Q: The target is a VapC family toxin of a type II toxin-antitoxin system, from Chloroflexota, possibly just one domain of it: MNYLLDTCVINELISTHPNPDVIGFVDSLEQEEIYLSVITVGEITKGIHLLPNSERKRQLETWLRDAFLARFDGHILPLDTKVFMRWGELSANLERLGLPPASAMDSLIAATALTHQMVLVTMHEDDFRNTQLEIVNPW

The starting binder is a nanobody: QVQLQESGGGLVQAGGSLRLSCVASGRDISGFFNVWFRQAPGKERKFVAAIVDGDTQYAESVKGRFTISRDNAKNTVHLQMNSLKPEDTAVYYCHSYDPWRLEFYWGKGTQVTVSS

Here is the predicted structure of the unmutated complex.
Amino acid sequence: MNYLLDTCVINELISTHPNPDVIGFVDSLEQEEIYLSVITVGEITKGIHLLPNSERKRQLETWLRDAFLARFDGHILPLDTKVFMRWGELSANLERLGLPPASAMDSLIAATALTHQMVLVTMHEDDFRNTQLEIVNPW
Amino acid sequence: QVQLQESGGGLVQAGGSLRLSCVASGRDISGFFNVWFRQAPGKERKFVAAIVDGDTQYAESVKGRFTISRDNAKNTVHLQMNSLKPEDTAVYYCHSYDPWRLEFYWGKGTQVTVSS
């Protein structure tokens, strides 16, 4: 089974006091089963750039470039034509049924997971409840 | 690479004490998230205690009875277990997690058996 990690999982894993249950869940997965969206790369990059200039900011910039991208090389999924077509289908179905729309980023993450038949790992299962995704919340 | 080796397990009467040790080799683990987990037969692995940068966390079931500590000079993590109960019977695993490299290390485990 392949897993798409939401950005909140990465933020937890690099925090100073990470939740041991999240650590234990991610550790239970084979390295070849773990995937990210380019959205997560963008969200982490944005978060680092919002930090004030500091040694911590420089450490996170170095980590992003030299460790994080290398760690997931070949496992960072793009927003390609297939994903956007699935996004269109998902968005139309939600609108037709009168269901609350997901945010643009959440609906694209959902479309990515659906396109690649992956389980989404997130703490925010309520944000995805109308997408018919298989979800794991390790918190 | 990090190699973790647990020791100090054994058979003890309820109310007794044991001290577990986890010695790391290969790299210094003082900056890692250092954790003890335990697993009873047929059960999922459960969190027991963690230490990072001197800050400690405990599972509610062991709070006040167990103490995690680290000896940086010896690259060793300890778990002092007092007032042991039969429900503490499990294999105890040492775990080290490097958050910056996203690297996870496990020991082979040490058996703790608490008889009533």

Where do they meet?

A: On a largely helical surface of the target. Binder F33 and F47 lie against the target's stretch from P18 to I23, D55 in CDR2 meets target H17, and CDR3 reaches across to target L13, D27, W63 and R71. Every structure and outcome here is computed, and none has been measured. Numbering runs sequentially along each chain, with no antibody scheme.

Q: The first candidate carries the binder mutations D55L and H95N. How does it compare with the start?

A: D55 hydrogen-bonds to target H17, while H95 in CDR3 only grazes target I23 and D27. The pair is predicted to impair binding severely. No reliable pose emerges, and the blame cannot be divided, so the start remains the incumbent, the best design so far.

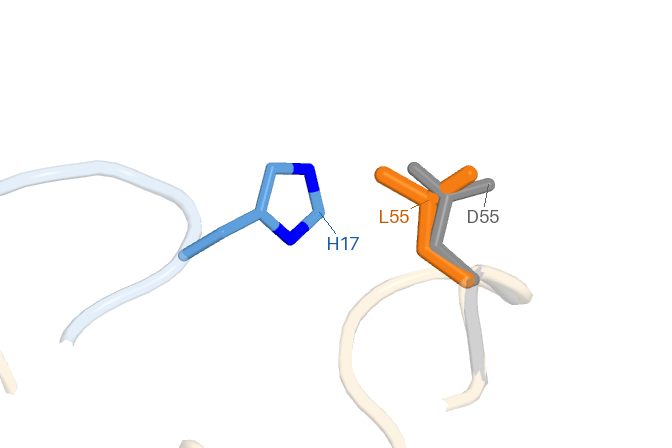
D55L is laid onto the incumbent's pose near target H17, with the old side chain gray, the new one orange and target residues blue. Here and below, any dashes link polar atoms that lie close in one sampled model; the discussion ignores those that don't recur across predictions.

Q: What about D55E alone?

A: This lengthens the acid facing target H17 by one carbon. Predicted binding is essentially unchanged, and the incumbent stays. Glutamate rests against H17 without the hydrogen bond, while binder L102 gains a backbone hydrogen bond to target R71. The bond to H17 thus seems dispensable, at least with the charge retained.

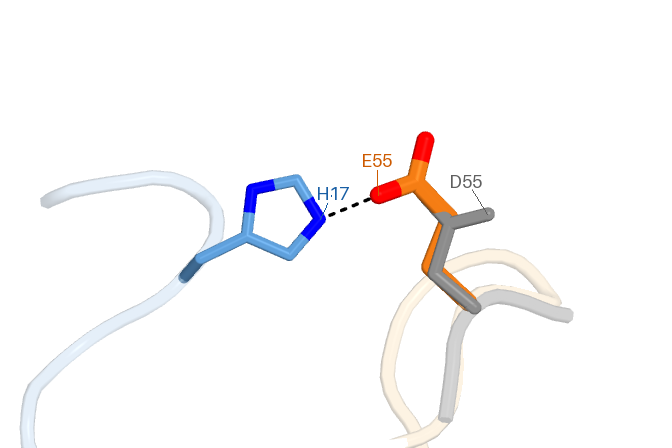
D55E is shown beside target H17.

Q: And H95Y?

A: Tyrosine replaces the histidine at the fringe of target I23 and D27. The calculation strongly disfavors it and cannot place the binder with confidence. The larger ring may not fit among its present neighbors.

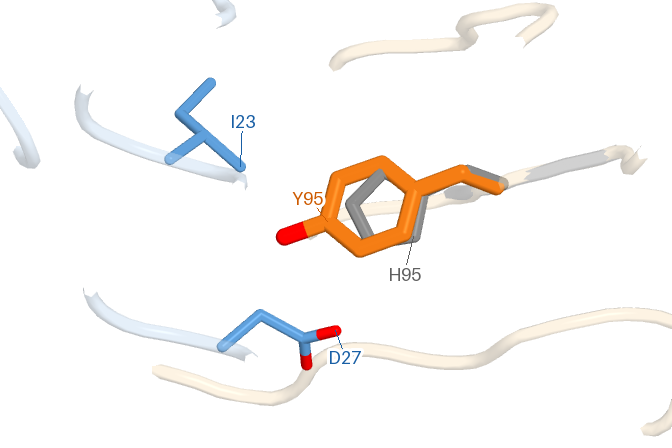
H95Y is overlaid on the incumbent's pose by target I23 and D27.

Q: How do F33I and Y97M fare together?

A: F33 in CDR1 covers target P18, P20 and I23. Y97 in CDR3 touches target L13 and I23 and hydrogen-bonds to the L13 backbone. Predicted binding is greatly impaired, with no dependable pose. Two rings and a hydrogen-bond donor go at once, so neither mutation can be singled out.

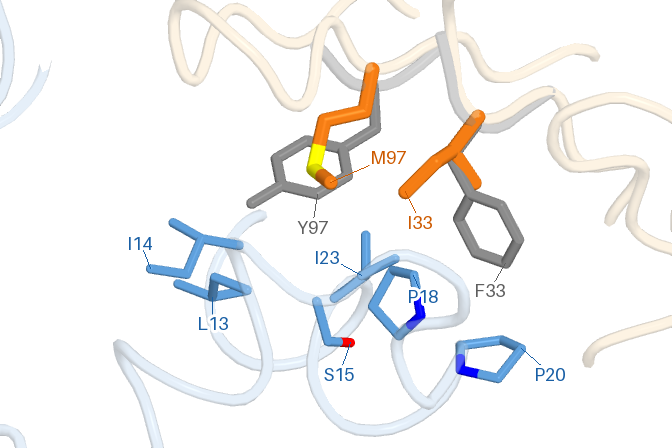
F33I and Y97M are laid onto the incumbent's pose near target L13, P18, P20 and I23.

Q: What does V52Q do?

A: V52 in CDR2 just brushes target T16 and H17. Glutamine is heavily disfavored by the calculation, and the pose becomes uncertain. Such light contacts do not explain so large an effect, though valine might help shape the binder's own loop.

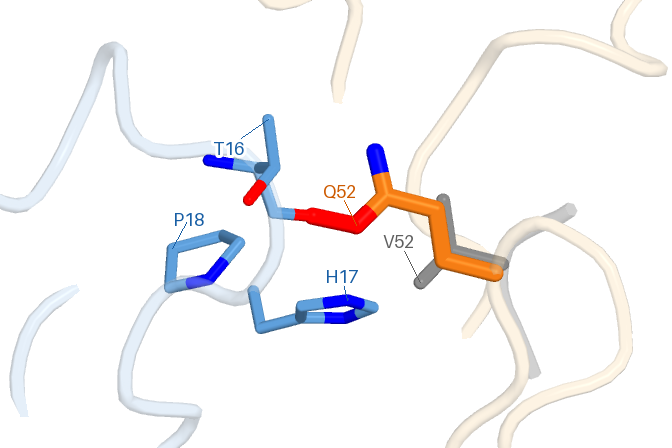
V52Q appears with target T16, H17 and P18.

Q: What happens with F104H?

A: F104 in CDR3 lies against target I23, V26 and D27. The mutation is predicted to impair binding sharply. No trustworthy complex results, perhaps because a smaller, more polar ring covers this partly nonpolar helix face poorly.

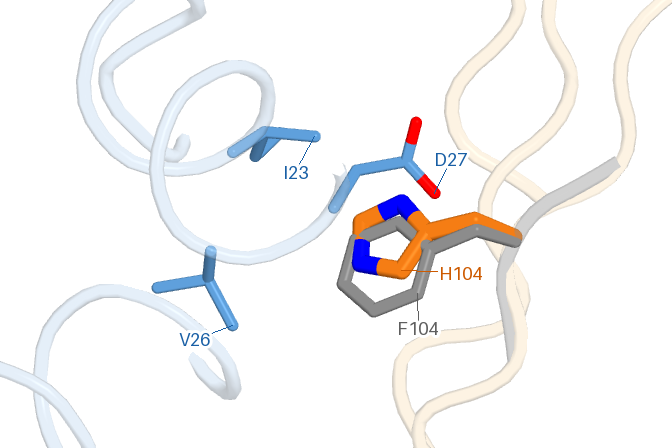
F104H is superimposed on the incumbent's pose at target I23, V26 and D27.

Q: And W100I?

A: W100 in CDR3 rests on target L60 and W63, and its backbone hydrogen-bonds to W63. The calculation disfavors isoleucine by a wide margin, leaving the docking unresolved. Both residues are hydrophobic, so the tryptophan's broad, flat surface is probably what matters.

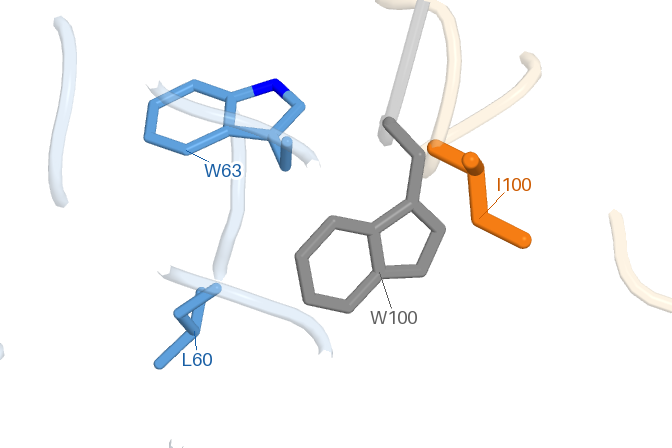
W100I is laid onto the incumbent's pose beside target L60 and W63.

Q: Suppose V52Y is combined with F104N.

A: The valine near target T16 and H17 grows, and the ring on target I23, V26 and D27 gives way to a small amide. A large impairment of binding is predicted, without a credible pose. Both positions have already proved sensitive, and either could be responsible.

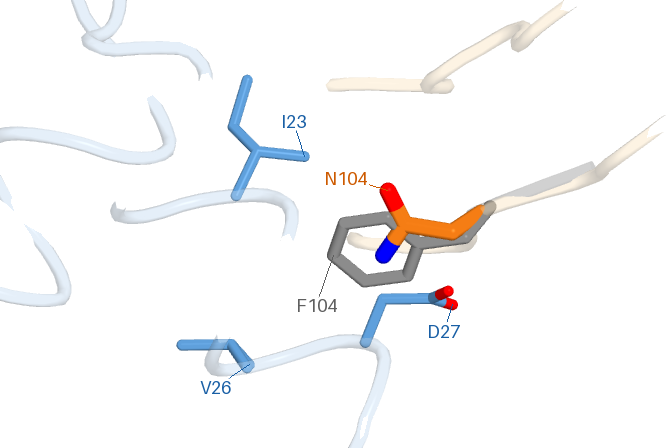
F104N is shown with target I23, V26 and D27.

Q: How does F33M compare?

A: It swaps the ring over target P18, P20 and I23 for a flexible nonpolar chain. The calculation disfavors it, and the binder's placement is unsure. Prolines often stack well against aromatic rings, which methionine probably cannot imitate.

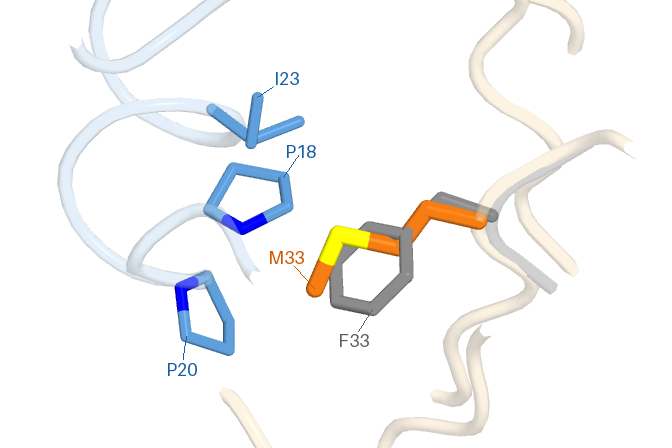
F33M is shown facing target P18, P20 and I23.

Q: What about Y97R?

A: The tyrosine contacts target L13 and I23 and bonds to the L13 backbone. Arginine is predicted to improve binding, and this candidate becomes the incumbent. It loses that hydrogen bond but still lies along both residues, and it forms a salt bridge with target D27. A long nonpolar stem with a positive tip seems to suit this spot, where an acid borders hydrophobic residues.

Other contacts shift too. Binder F37, V52 and Q57 pick up target G24, H17 and P20 respectively, while W100 loses its packing on target W63 and F104 leaves target I23 and V26.

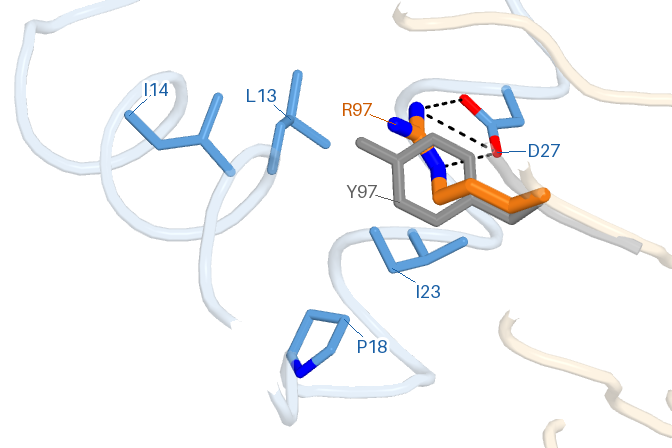
Y97R is shown among target L13, I14, P18, I23 and D27.

Q: With R97 in place, what does P99K do?

A: P99 in CDR3 has no consistent contact with the target. Lysine is favored by the calculation and is carried forward with R97. It lies against target I14, and binder W100 returns to target W63 while giving up R56 and Q59. The gain may come from the added contact, from freeing the loop of proline's rigidity, or both.

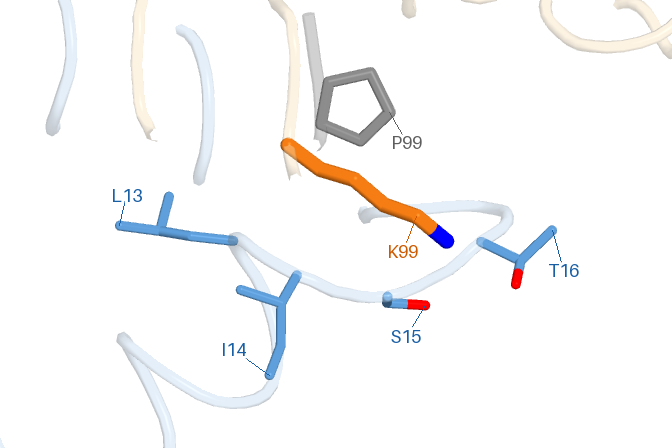
P99K appears beside target L13, I14, S15 and T16.

Q: And R97S on that incumbent?

A: R97 now touches target I23 and pairs with D27. Serine is predicted to impair binding drastically, and no convincing pose remains. It is probably too short to reach either partner, whereas tyrosine and arginine can both reach I23.

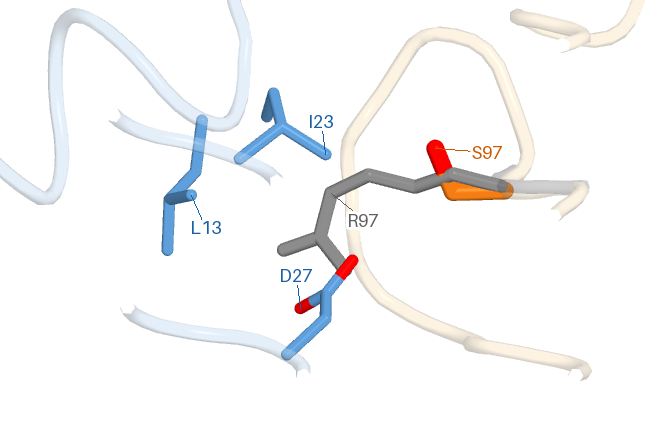
R97S is overlaid on the incumbent's pose near target L13, I23 and D27.

Q: How does D55R fare?

A: It reverses the charge of the aspartate bonded to target H17. The calculation disfavors the mutation. Arginine still touches H17 but makes no hydrogen bond. Since glutamate also lacked that bond at no clear cost, positive charge or extra bulk is the likelier problem.

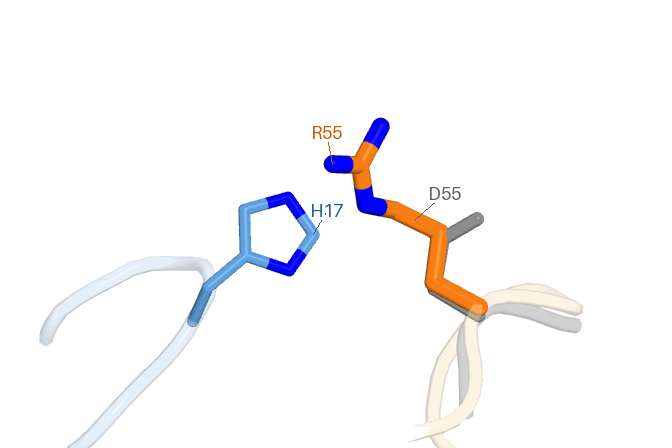
D55R is shown next to target H17.

Q: What about Q57F with K99L?

A: Q57 in CDR2 touches target P20, and K99 touches target I14. Together the mutations are strongly disfavored by the calculation, which settles on no clear pose. Making both side chains more hydrophobic does not help here, but their separate effects are unknown.

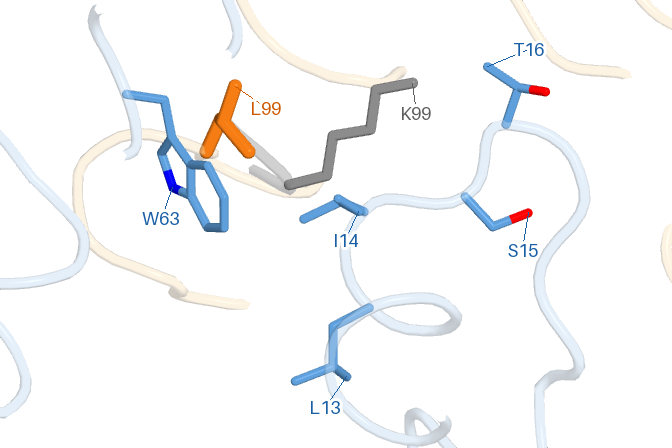
K99L is shown with target L13, I14, S15, T16 and W63.

Q: What happens when H95Y is paired with F104Y?

A: In the incumbent both old residues touch target D27, and H95 hydrogen-bonds to it. The pair is predicted to improve binding and joins R97 and K99 in the new incumbent. Y95 keeps a hydrogen bond to D27 and also contacts target I23, while Y104 spans target D27 and R71.

Binder F37 gains target P20, the F47 backbone bonds to target D21, and R97 bonds to the target's L13 backbone. Binder Q57 leaves P20, and W100 loses its backbone bond to target W63. H95Y alone was strongly disfavored in the starting design, so its effect apparently depends on its neighbors. Whether R97, K99 or Y104 makes the difference is not established.

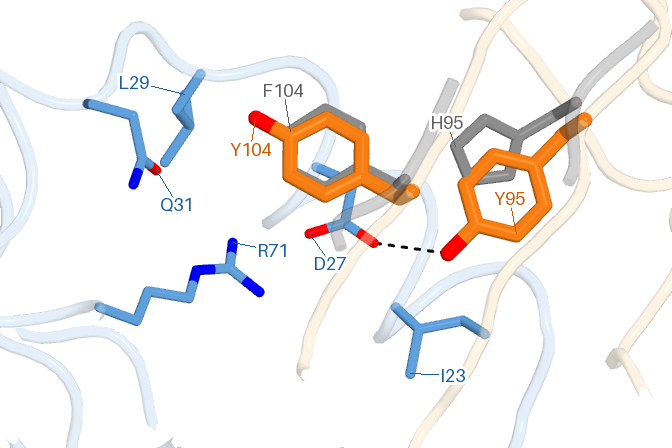
H95Y and F104Y are shown with target I23, D27, L29, Q31 and R71.

Q: And L102I?

A: L102 in CDR3 nestles against target W63, A67, F68 and R71. Its isomer is predicted to impair binding greatly, so the incumbent stands. Isoleucine retains only W63, and binder K99 loses its contact with target I14 and its hydrogen bonds to T16 and the I14 backbone. Branching closer to the backbone probably spoils the fit and displaces the loop.

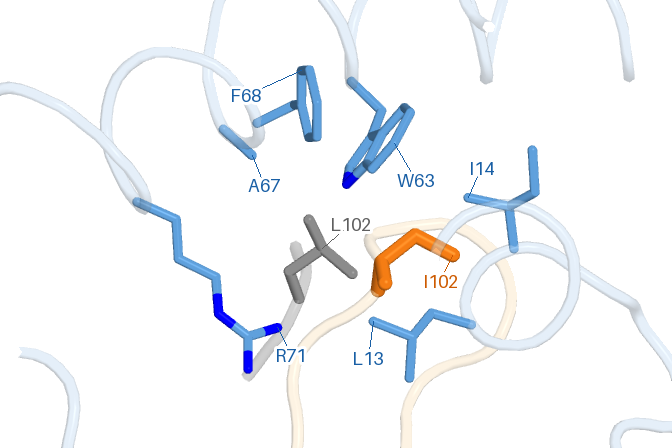
L102I is shown with target L13, I14, W63, A67, F68 and R71.

Q: Which design comes out best overall?

A: The one carrying H95Y, Y97R, P99K and F104Y, all in CDR3. It is predicted to bind far better than the start, with a confidently modelled interface.

Its sequence is: QVQLQESGGGLVQAGGSLRLSCVASGRDISGFFNVWFRQAPGKERKFVAAIVDGDTQYAESVKGRFTISRDNAKNTVHLQMNSLKPEDTAVYYCYSRDKWRLEYYWGKGTQVTVSS

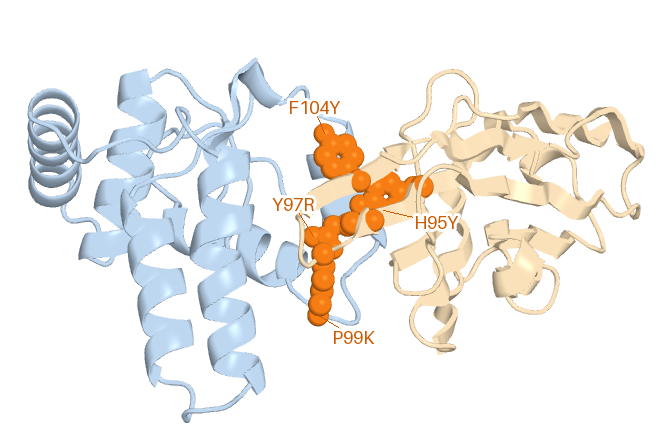
The whole final complex has the target in pale blue, the binder in pale orange and the side chains that differ from the start as orange spheres.

Q: What does this target want from a binder?

A: The predictions favor surrounding target D27 with side chains that offer both nonpolar surface and polar groups. Binder R97 supplies the salt bridge and covers target L13 and I23. Y95 and Y104, favored as a pair in that setting, also meet D27, as does framework W106.

On the hydrophobic patch around target W63, they favor a broad ring at binder position 100 and leucine at 102, with lysine at 99 reaching target I14 and T16. Around target P20 they favor aromatic F33, supported by F37 and F47, which were never varied. Facing target H17, they favor keeping valine at 52 and either acid at 55.

The calculations argue against giving up the rings at binder positions 33 and 100, a smaller polar residue at 104, a short one at 97, glutamine at 52 and arginine at 55. They also warn against assuming that a swap as modest as leucine to isoleucine is safe, or that a mutation behaves the same way once its neighbors change.